# Mutations in a minibinder against glycine cleavage system H protein

The target was the lipoyl-binding domain of glycine cleavage system H protein from Nostoc sp.

Target sequence: IATIGITEFAVDQLGDVVFLELPDIGDLLTKGDTFGSIESVKAVENLNAPITGTVVERNEILVESPEAVADDPYGEGWFLKVR

Starting binder sequence: GFYYKIRAIVDAPSPNGIDATWVLFEGEDLDDLREQAEDFIDSAKAMLGDRIVSIEVEMERSPSEKDLNQ

The two are predicted to dock like this:
């Protein structure tokens, strides 16, 4: 099982996050491809897949409250779990 | 046996989308987890090159409950 997220470095570059679009459980990530998007007050950016795998879990709490990614990017701010 | 966690963290500017990501690999098969972490890092180096600000790798293991002296 692999858990993925964005780093504090990325959060600092984005600023206030207002929307997070993530794939559904069962979707395939292919490394190097766009797997979702993240919107801040400054911009909308694509999320580039760091690994290849099938989505087995989405952080629904984060999708409902995307601004929370800045609170704990390495813990509560996780995006997906993949196999 | 043991349970392993390997977290790889890559920081880079994101001119074509968000490339500053981390991945936590976990399970009981250390060789498999190492291969996955190396593949992630190799891919990041290939795609991002000199844009990478830092790469950090952390590893943790814990004994299974059966391997405690009990």

Nothing was measured in a laboratory: all structures were computed, and each effect was judged from a model's assessment of the interface.

## W22N

The W22N mutation, in the binder's second strand, left predicted binding essentially unchanged, and the starting design remained the incumbent. The tryptophan had rested against target residues T3 through T7, P73, Y74 and W78. Asparagine gave up most of that packing but still touched target Y74 and kept the hydrogen bonds to the target's G5 and I6 backbone, which may have been enough in this design.

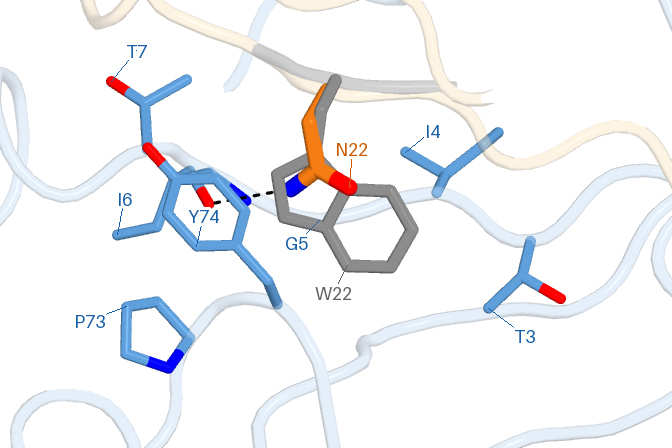
W22N, with the old side chain in gray, the new one in orange and target residues T3 through T7, P73 and Y74 in blue. Throughout, dashed lines are the polar contacts of just the one model drawn; the discussion ignores those that don't recur across predictions.

## E26W

Predicted binding was reduced by E26W, farther along the same strand, and the candidate was dropped. Binder E26 had formed a main-chain hydrogen bond with target I1, whereas tryptophan only grazed that residue. The bulky ring may have disturbed the pairing of binder and target strands at this end.

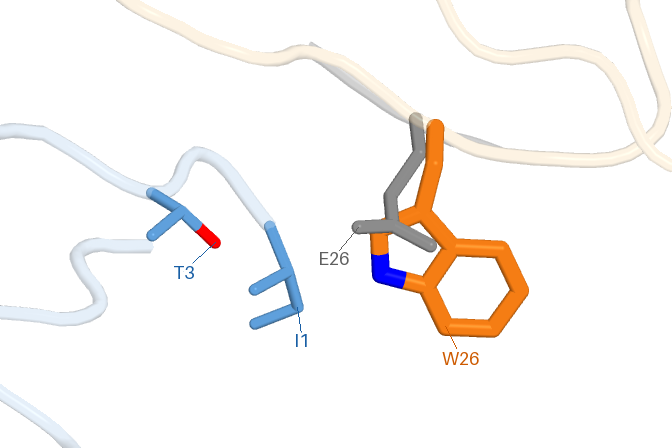
E26W beside target residues I1 and T3.

## T21V

With T21V in the second strand, predicted binding improved slightly, and this candidate became the incumbent. Threonine had packed against target P50, while valine lay in light contact with target G5, I6, T7 and P50. In the preceding binder loop, S14 and the G17 backbone gained hydrogen bonds to target Q13 and E45, respectively. Binder I18 reached target I38 but lost its backbone bond to target N48. Exchanging a hydroxyl for a methyl group may have let the loop settle differently.

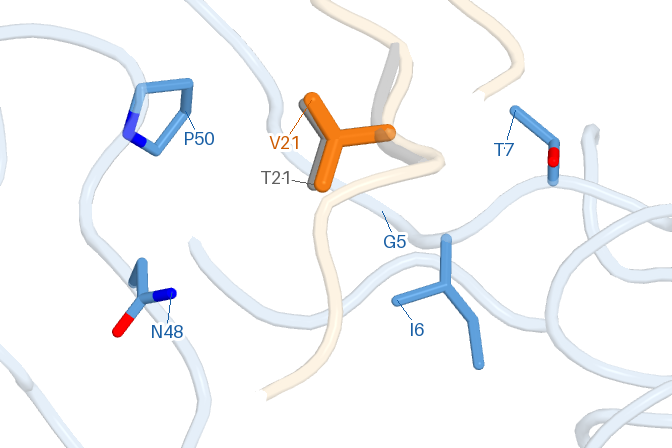
T21V among target residues G5, I6, T7, N48 and P50.

## Y3H

The first-strand mutation Y3H made no appreciable difference to predicted binding and was not kept. Neither tyrosine nor histidine had a stable contact with the target, consistent with the neutral result. Elsewhere, binder D39 gained a salt bridge to target K31, while binder I9 lost contact with target Y74.

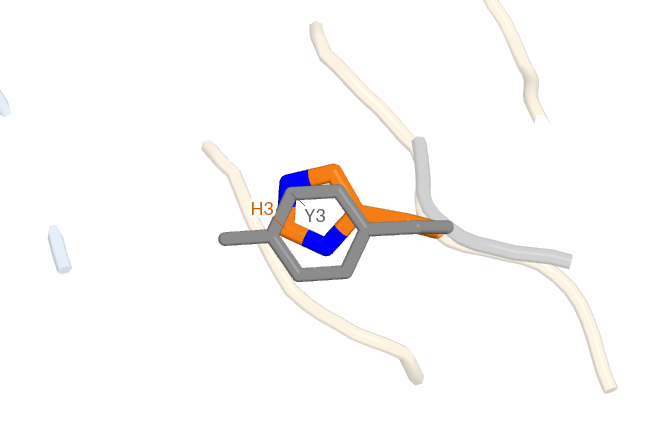
Y3H, with no target residue near enough to be drawn.

## P13W and D19S

A candidate combining the loop mutations P13W and D19S was about as likely to bind as the incumbent, by the model, and was set aside. Tryptophan packed against target F9 and Q13, which proline had only brushed. Serine lost the hydrogen bond from binder D19 to target N48. A gain and a loss may have cancelled, although neither mutation was tested alone.

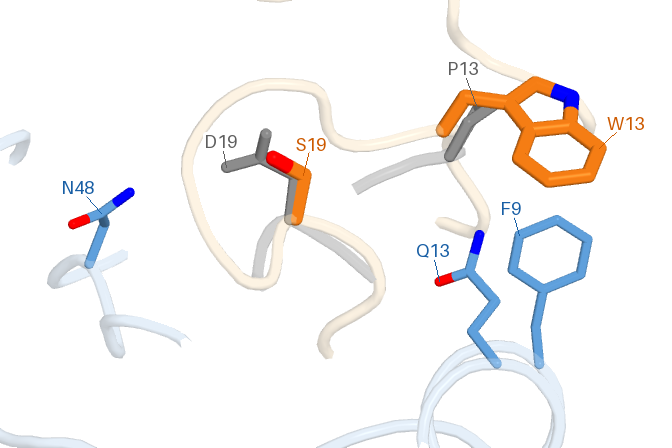
P13W and D19S with target residues F9, Q13 and N48.

## P13V, N16K and K45R

Together, P13V and N16K in the loop and K45R in the first helix left predicted binding unchanged, so the incumbent stood. Valine made firmer contact with target F9 than proline had. Binder K16 skimmed target E45 and N48, where asparagine had skimmed only N48, and binder position 45 had no lasting contact before or after. Binder I18 lost its packing against target I6 and I38, possibly offsetting the added contact.

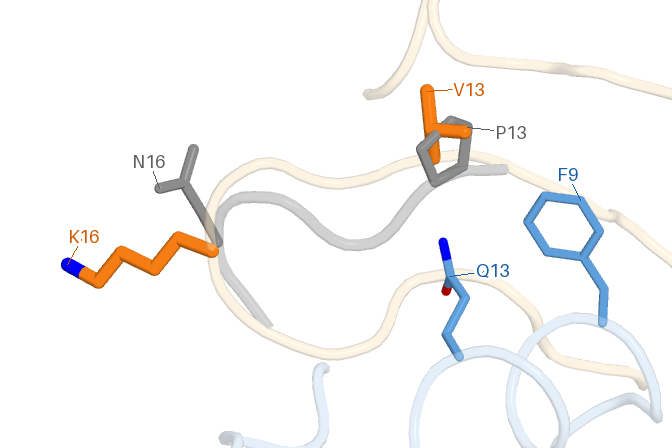
P13V and N16K, shown with target residues F9 and Q13.

## D11H and D19L

Pairing D11H in the first strand with D19L in the loop reduced predicted binding, and both were discarded. Binder D11 had hydrogen-bonded to target T7 and leaned against target F9, while binder D19 had hydrogen-bonded to target N48. Neither replacement held a steady contact. Short hydrogen-bond acceptors plausibly suited these polar target residues. The earlier D19S candidate had lost the N48 bond without a net penalty, which pointed toward D11H but did not isolate it.

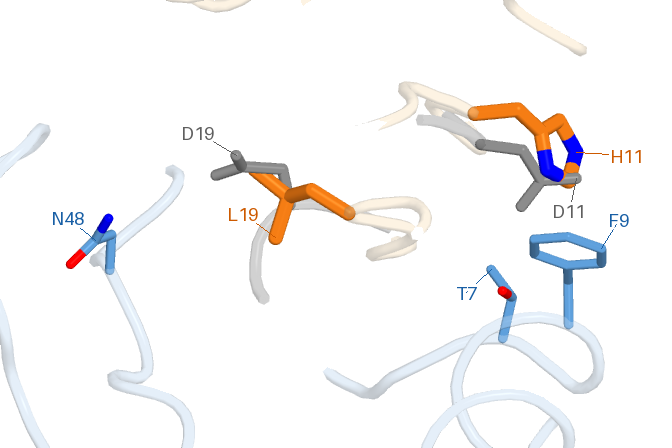
D11H and D19L with target residues T7, F9 and N48.

## V23L

Predicted binding stayed level after V23L in the second strand, and valine was retained. Both side chains lay against target P50 and I51, and the longer leucine also reached target I4. This nonpolar patch appeared to accept either aliphatic residue, with no net benefit from the extra reach.

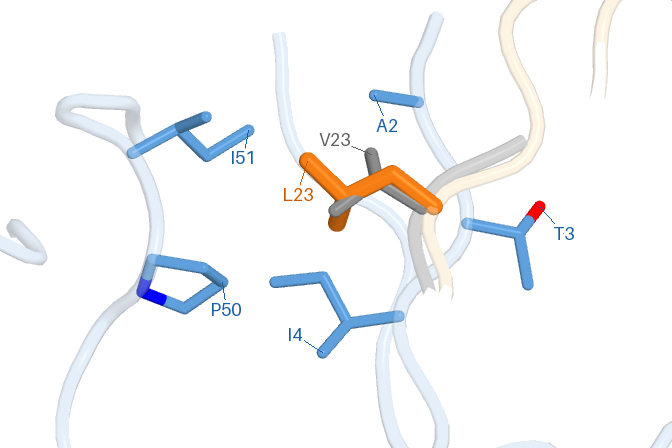
V23L near target residues A2, T3, I4, P50 and I51.

## W22S

By the model, W22S left the binder about as likely to bind, and the incumbent was kept. Serine preserved the main-chain bond to target G5 and contact with target Y74, but lost the rest of the tryptophan's packing and its bonds to the target's I6 and P73 backbone. As with asparagine, the contacts did not explain why so much could be lost at so little cost.

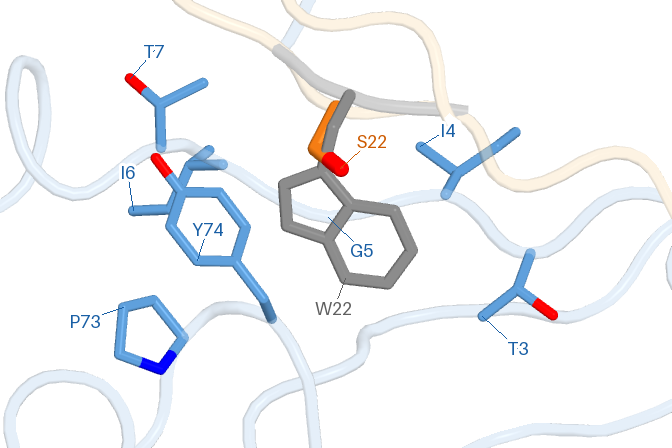
W22S with target residues T3 through T7, P73 and Y74.

## A12W, A20N and V53I

The combination of A12W in the first strand, A20N in the loop and V53I in the third strand reduced predicted binding and was rejected. Binder position 12 lost its faint contacts with target F9 and Q13, and position 53 no longer reached F9. Binder N20 kept the backbone bond to target T7 but packed against target T7 and F9, where alanine had met F9 and A10. Binder D11 also lost its hold on target T7 and F9. The larger side chains may have crowded this region, though no single mutation could be blamed.

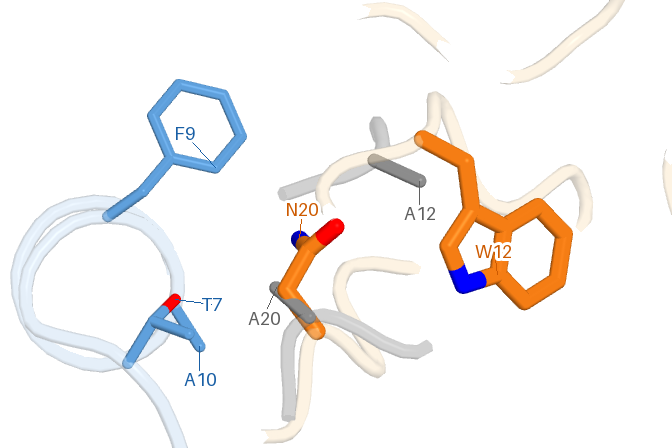
A20N and A12W with target residues T7, F9 and A10.

## P13V, E38K and P63I

The candidate carrying P13V, E38K and P63I showed improved predicted binding and became the incumbent. Valine again turned a marginal contact with target F9 into nonpolar packing. Binder positions 38, in the first helix, and 63, in a loop near the C terminus, had no stable target contact with either old or new residues. P13V had already appeared in a neutral combination, so its contact alone did not account for the gain, and the other mutations may have acted indirectly.

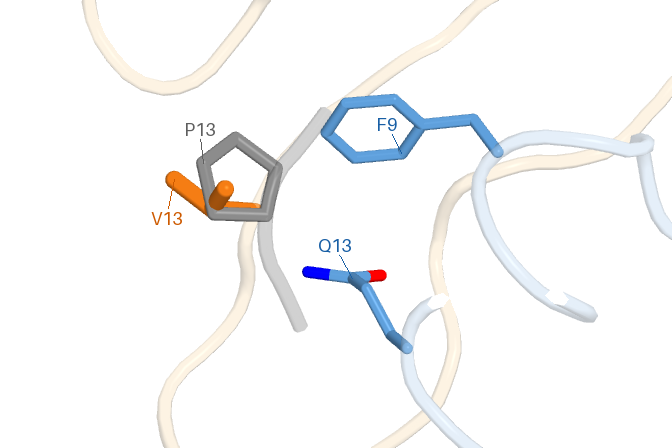
P13V beside target residues F9 and Q13.

## N16K and E56T

Adding N16K in the loop and E56T in the third strand made the binder slightly more likely to bind, by the model, and both were carried forward. Lysine lightly touched target E45 and N48, where the incumbent's asparagine had no steady contact. Binder position 56 stayed off the interface, and binder I9 gained packing against target T7. Attraction between the lysine and the acidic target E45 was a possible cause, but N16K had also been part of a neutral candidate and was never tested alone.

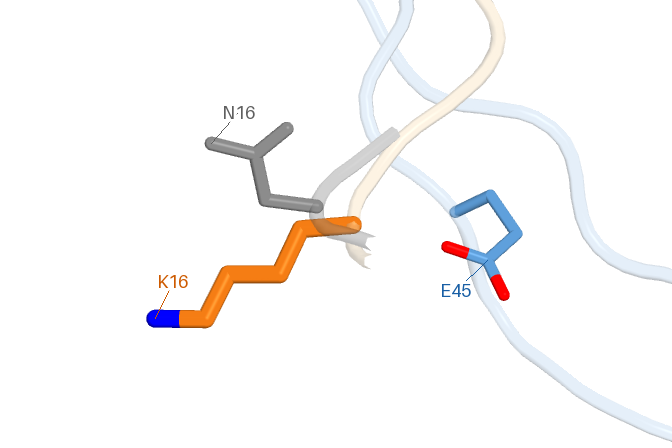
N16K near target residue E45.

## F40W

F40W, in the first helix, had no clear effect on predicted binding and was not adopted. Tryptophan covered target P50 and I51 just as phenylalanine had, while binder V23 lost its contacts with target I4 and I51. The larger ring seemed to fit this patch without adding anything overall.

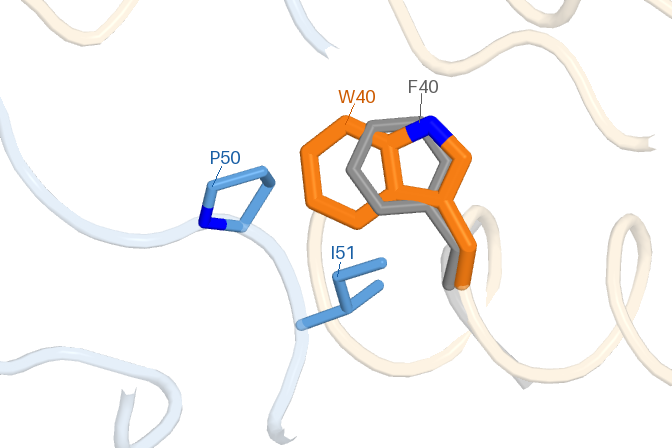
F40W against target residues P50 and I51.

## A20L

The loop mutation A20L reduced predicted binding, leaving the incumbent in place. Leucine kept both the backbone bond to target T7 and the contact with target A10, but the surrounding loop changed partners. Binder V13 lost target F9, binder G17 traded its bond to target E45 for one to N46, and binder I18 left target L14 and picked up N48 and A49. This suggested that the larger side chain could fit only by displacing the loop.

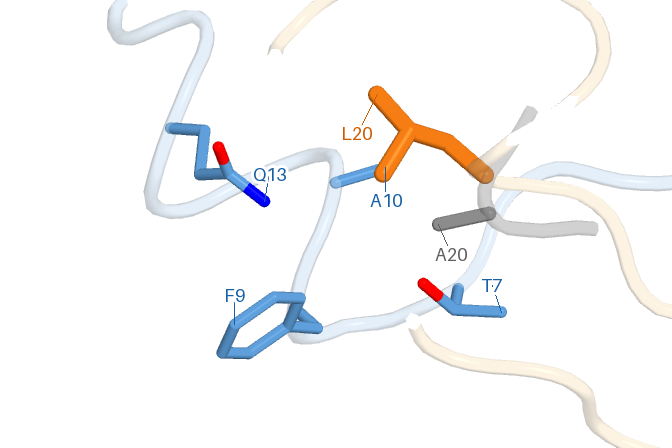
A20L among target residues T7, F9, A10 and Q13.

## W22M

With W22M, the binder was less likely to bind, by the model, and tryptophan was retained. Methionine kept the main-chain bond to target G5 but packed only against target G5 and Y74, and binder V23 lost contact with target I4 and I51. Asparagine and serine had shed similar packing without penalty, so loss of the ring was not a sufficient explanation. Those mutations had been made in earlier incumbents, and the difference could have reflected either the background or methionine itself.

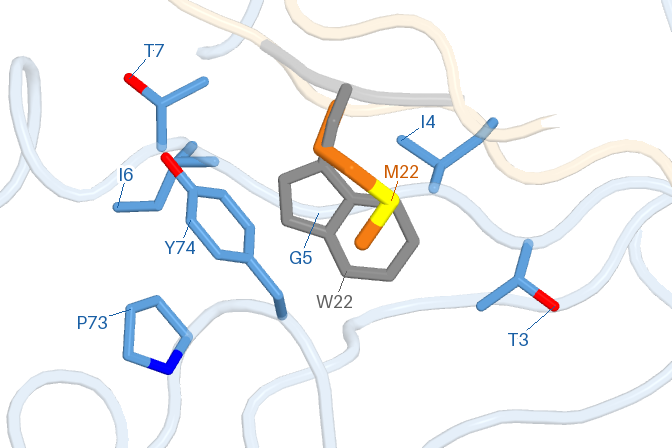
W22M with target residues T3 through T7, P73 and Y74.

## D11N and A20T

D11N in the first strand and A20T in the loop together reduced predicted binding, and neither was kept. Asparagine preserved the hydrogen bond to target T7 and contact with target F9, but no longer packed against T7. Threonine kept alanine's contacts and added packing against target T7 and F9, while binder I9 and V13 lost their respective contacts with those residues. Crowding at binder position 20 would have been consistent with A20L, although loss of the aspartate's charge could also have contributed.

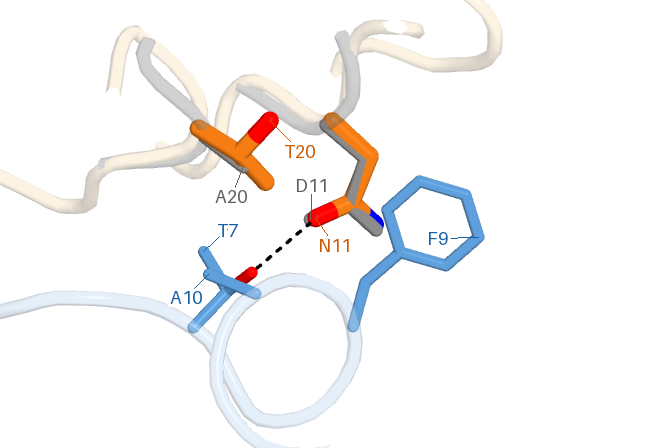
A20T and D11N with target residues T7, F9 and A10.

## The final design

The best design carried P13V, N16K, T21V, E38K, E56T and P63I. Its predicted binding was greatly improved over the start, and its interface was modelled with confidence.

Final binder sequence: GFYYKIRAIVDAVSPKGIDAVWVLFEGEDLDDLREQAKDFIDSAKAMLGDRIVSITVEMERSISEKDLNQ

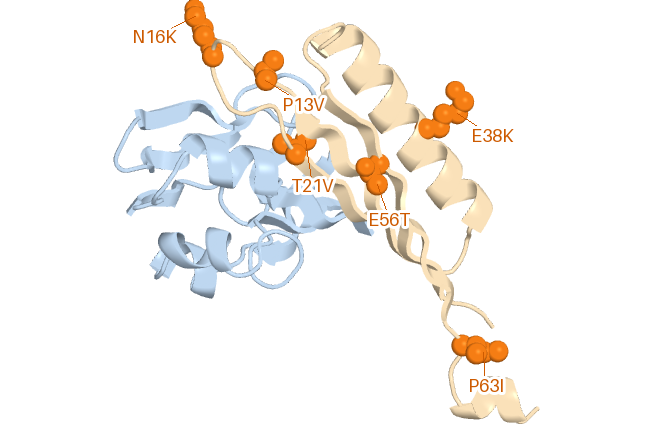
The whole final complex, with the target in pale blue, the binder in pale orange and side chains that differ from the start as orange spheres.

## What the predictions favored

The predictions favored a binder that paired its backbone with the target's: binder W22, L24 and E26 bonded to target G5, T3 and I1, and binder I18 and A20 to target N46 and T7. Nonpolar side chains flanked this pairing. Binder V21, V23 and F40 covered the patch around target P50, and binder I18 lay against target L14 and L47. Valine was slightly preferred to threonine at binder position 21, while larger residues at 23 and 40 brought no gain. Tryptophan gave the broadest contact at position 22, although earlier designs tolerated asparagine and serine there.

Around target T7, F9 and A10, the favored binder had an aspartate at 11 for hydrogen bonding, a small alanine at 20 and valines at 13 and 53, with much of this evidence coming from combined mutations. By the model, the changes to avoid were tryptophan at 26, methionine at 22 and, less certainly, replacement of D11. Enlarging A20 was also disfavored, as every candidate that did so had reduced predicted binding.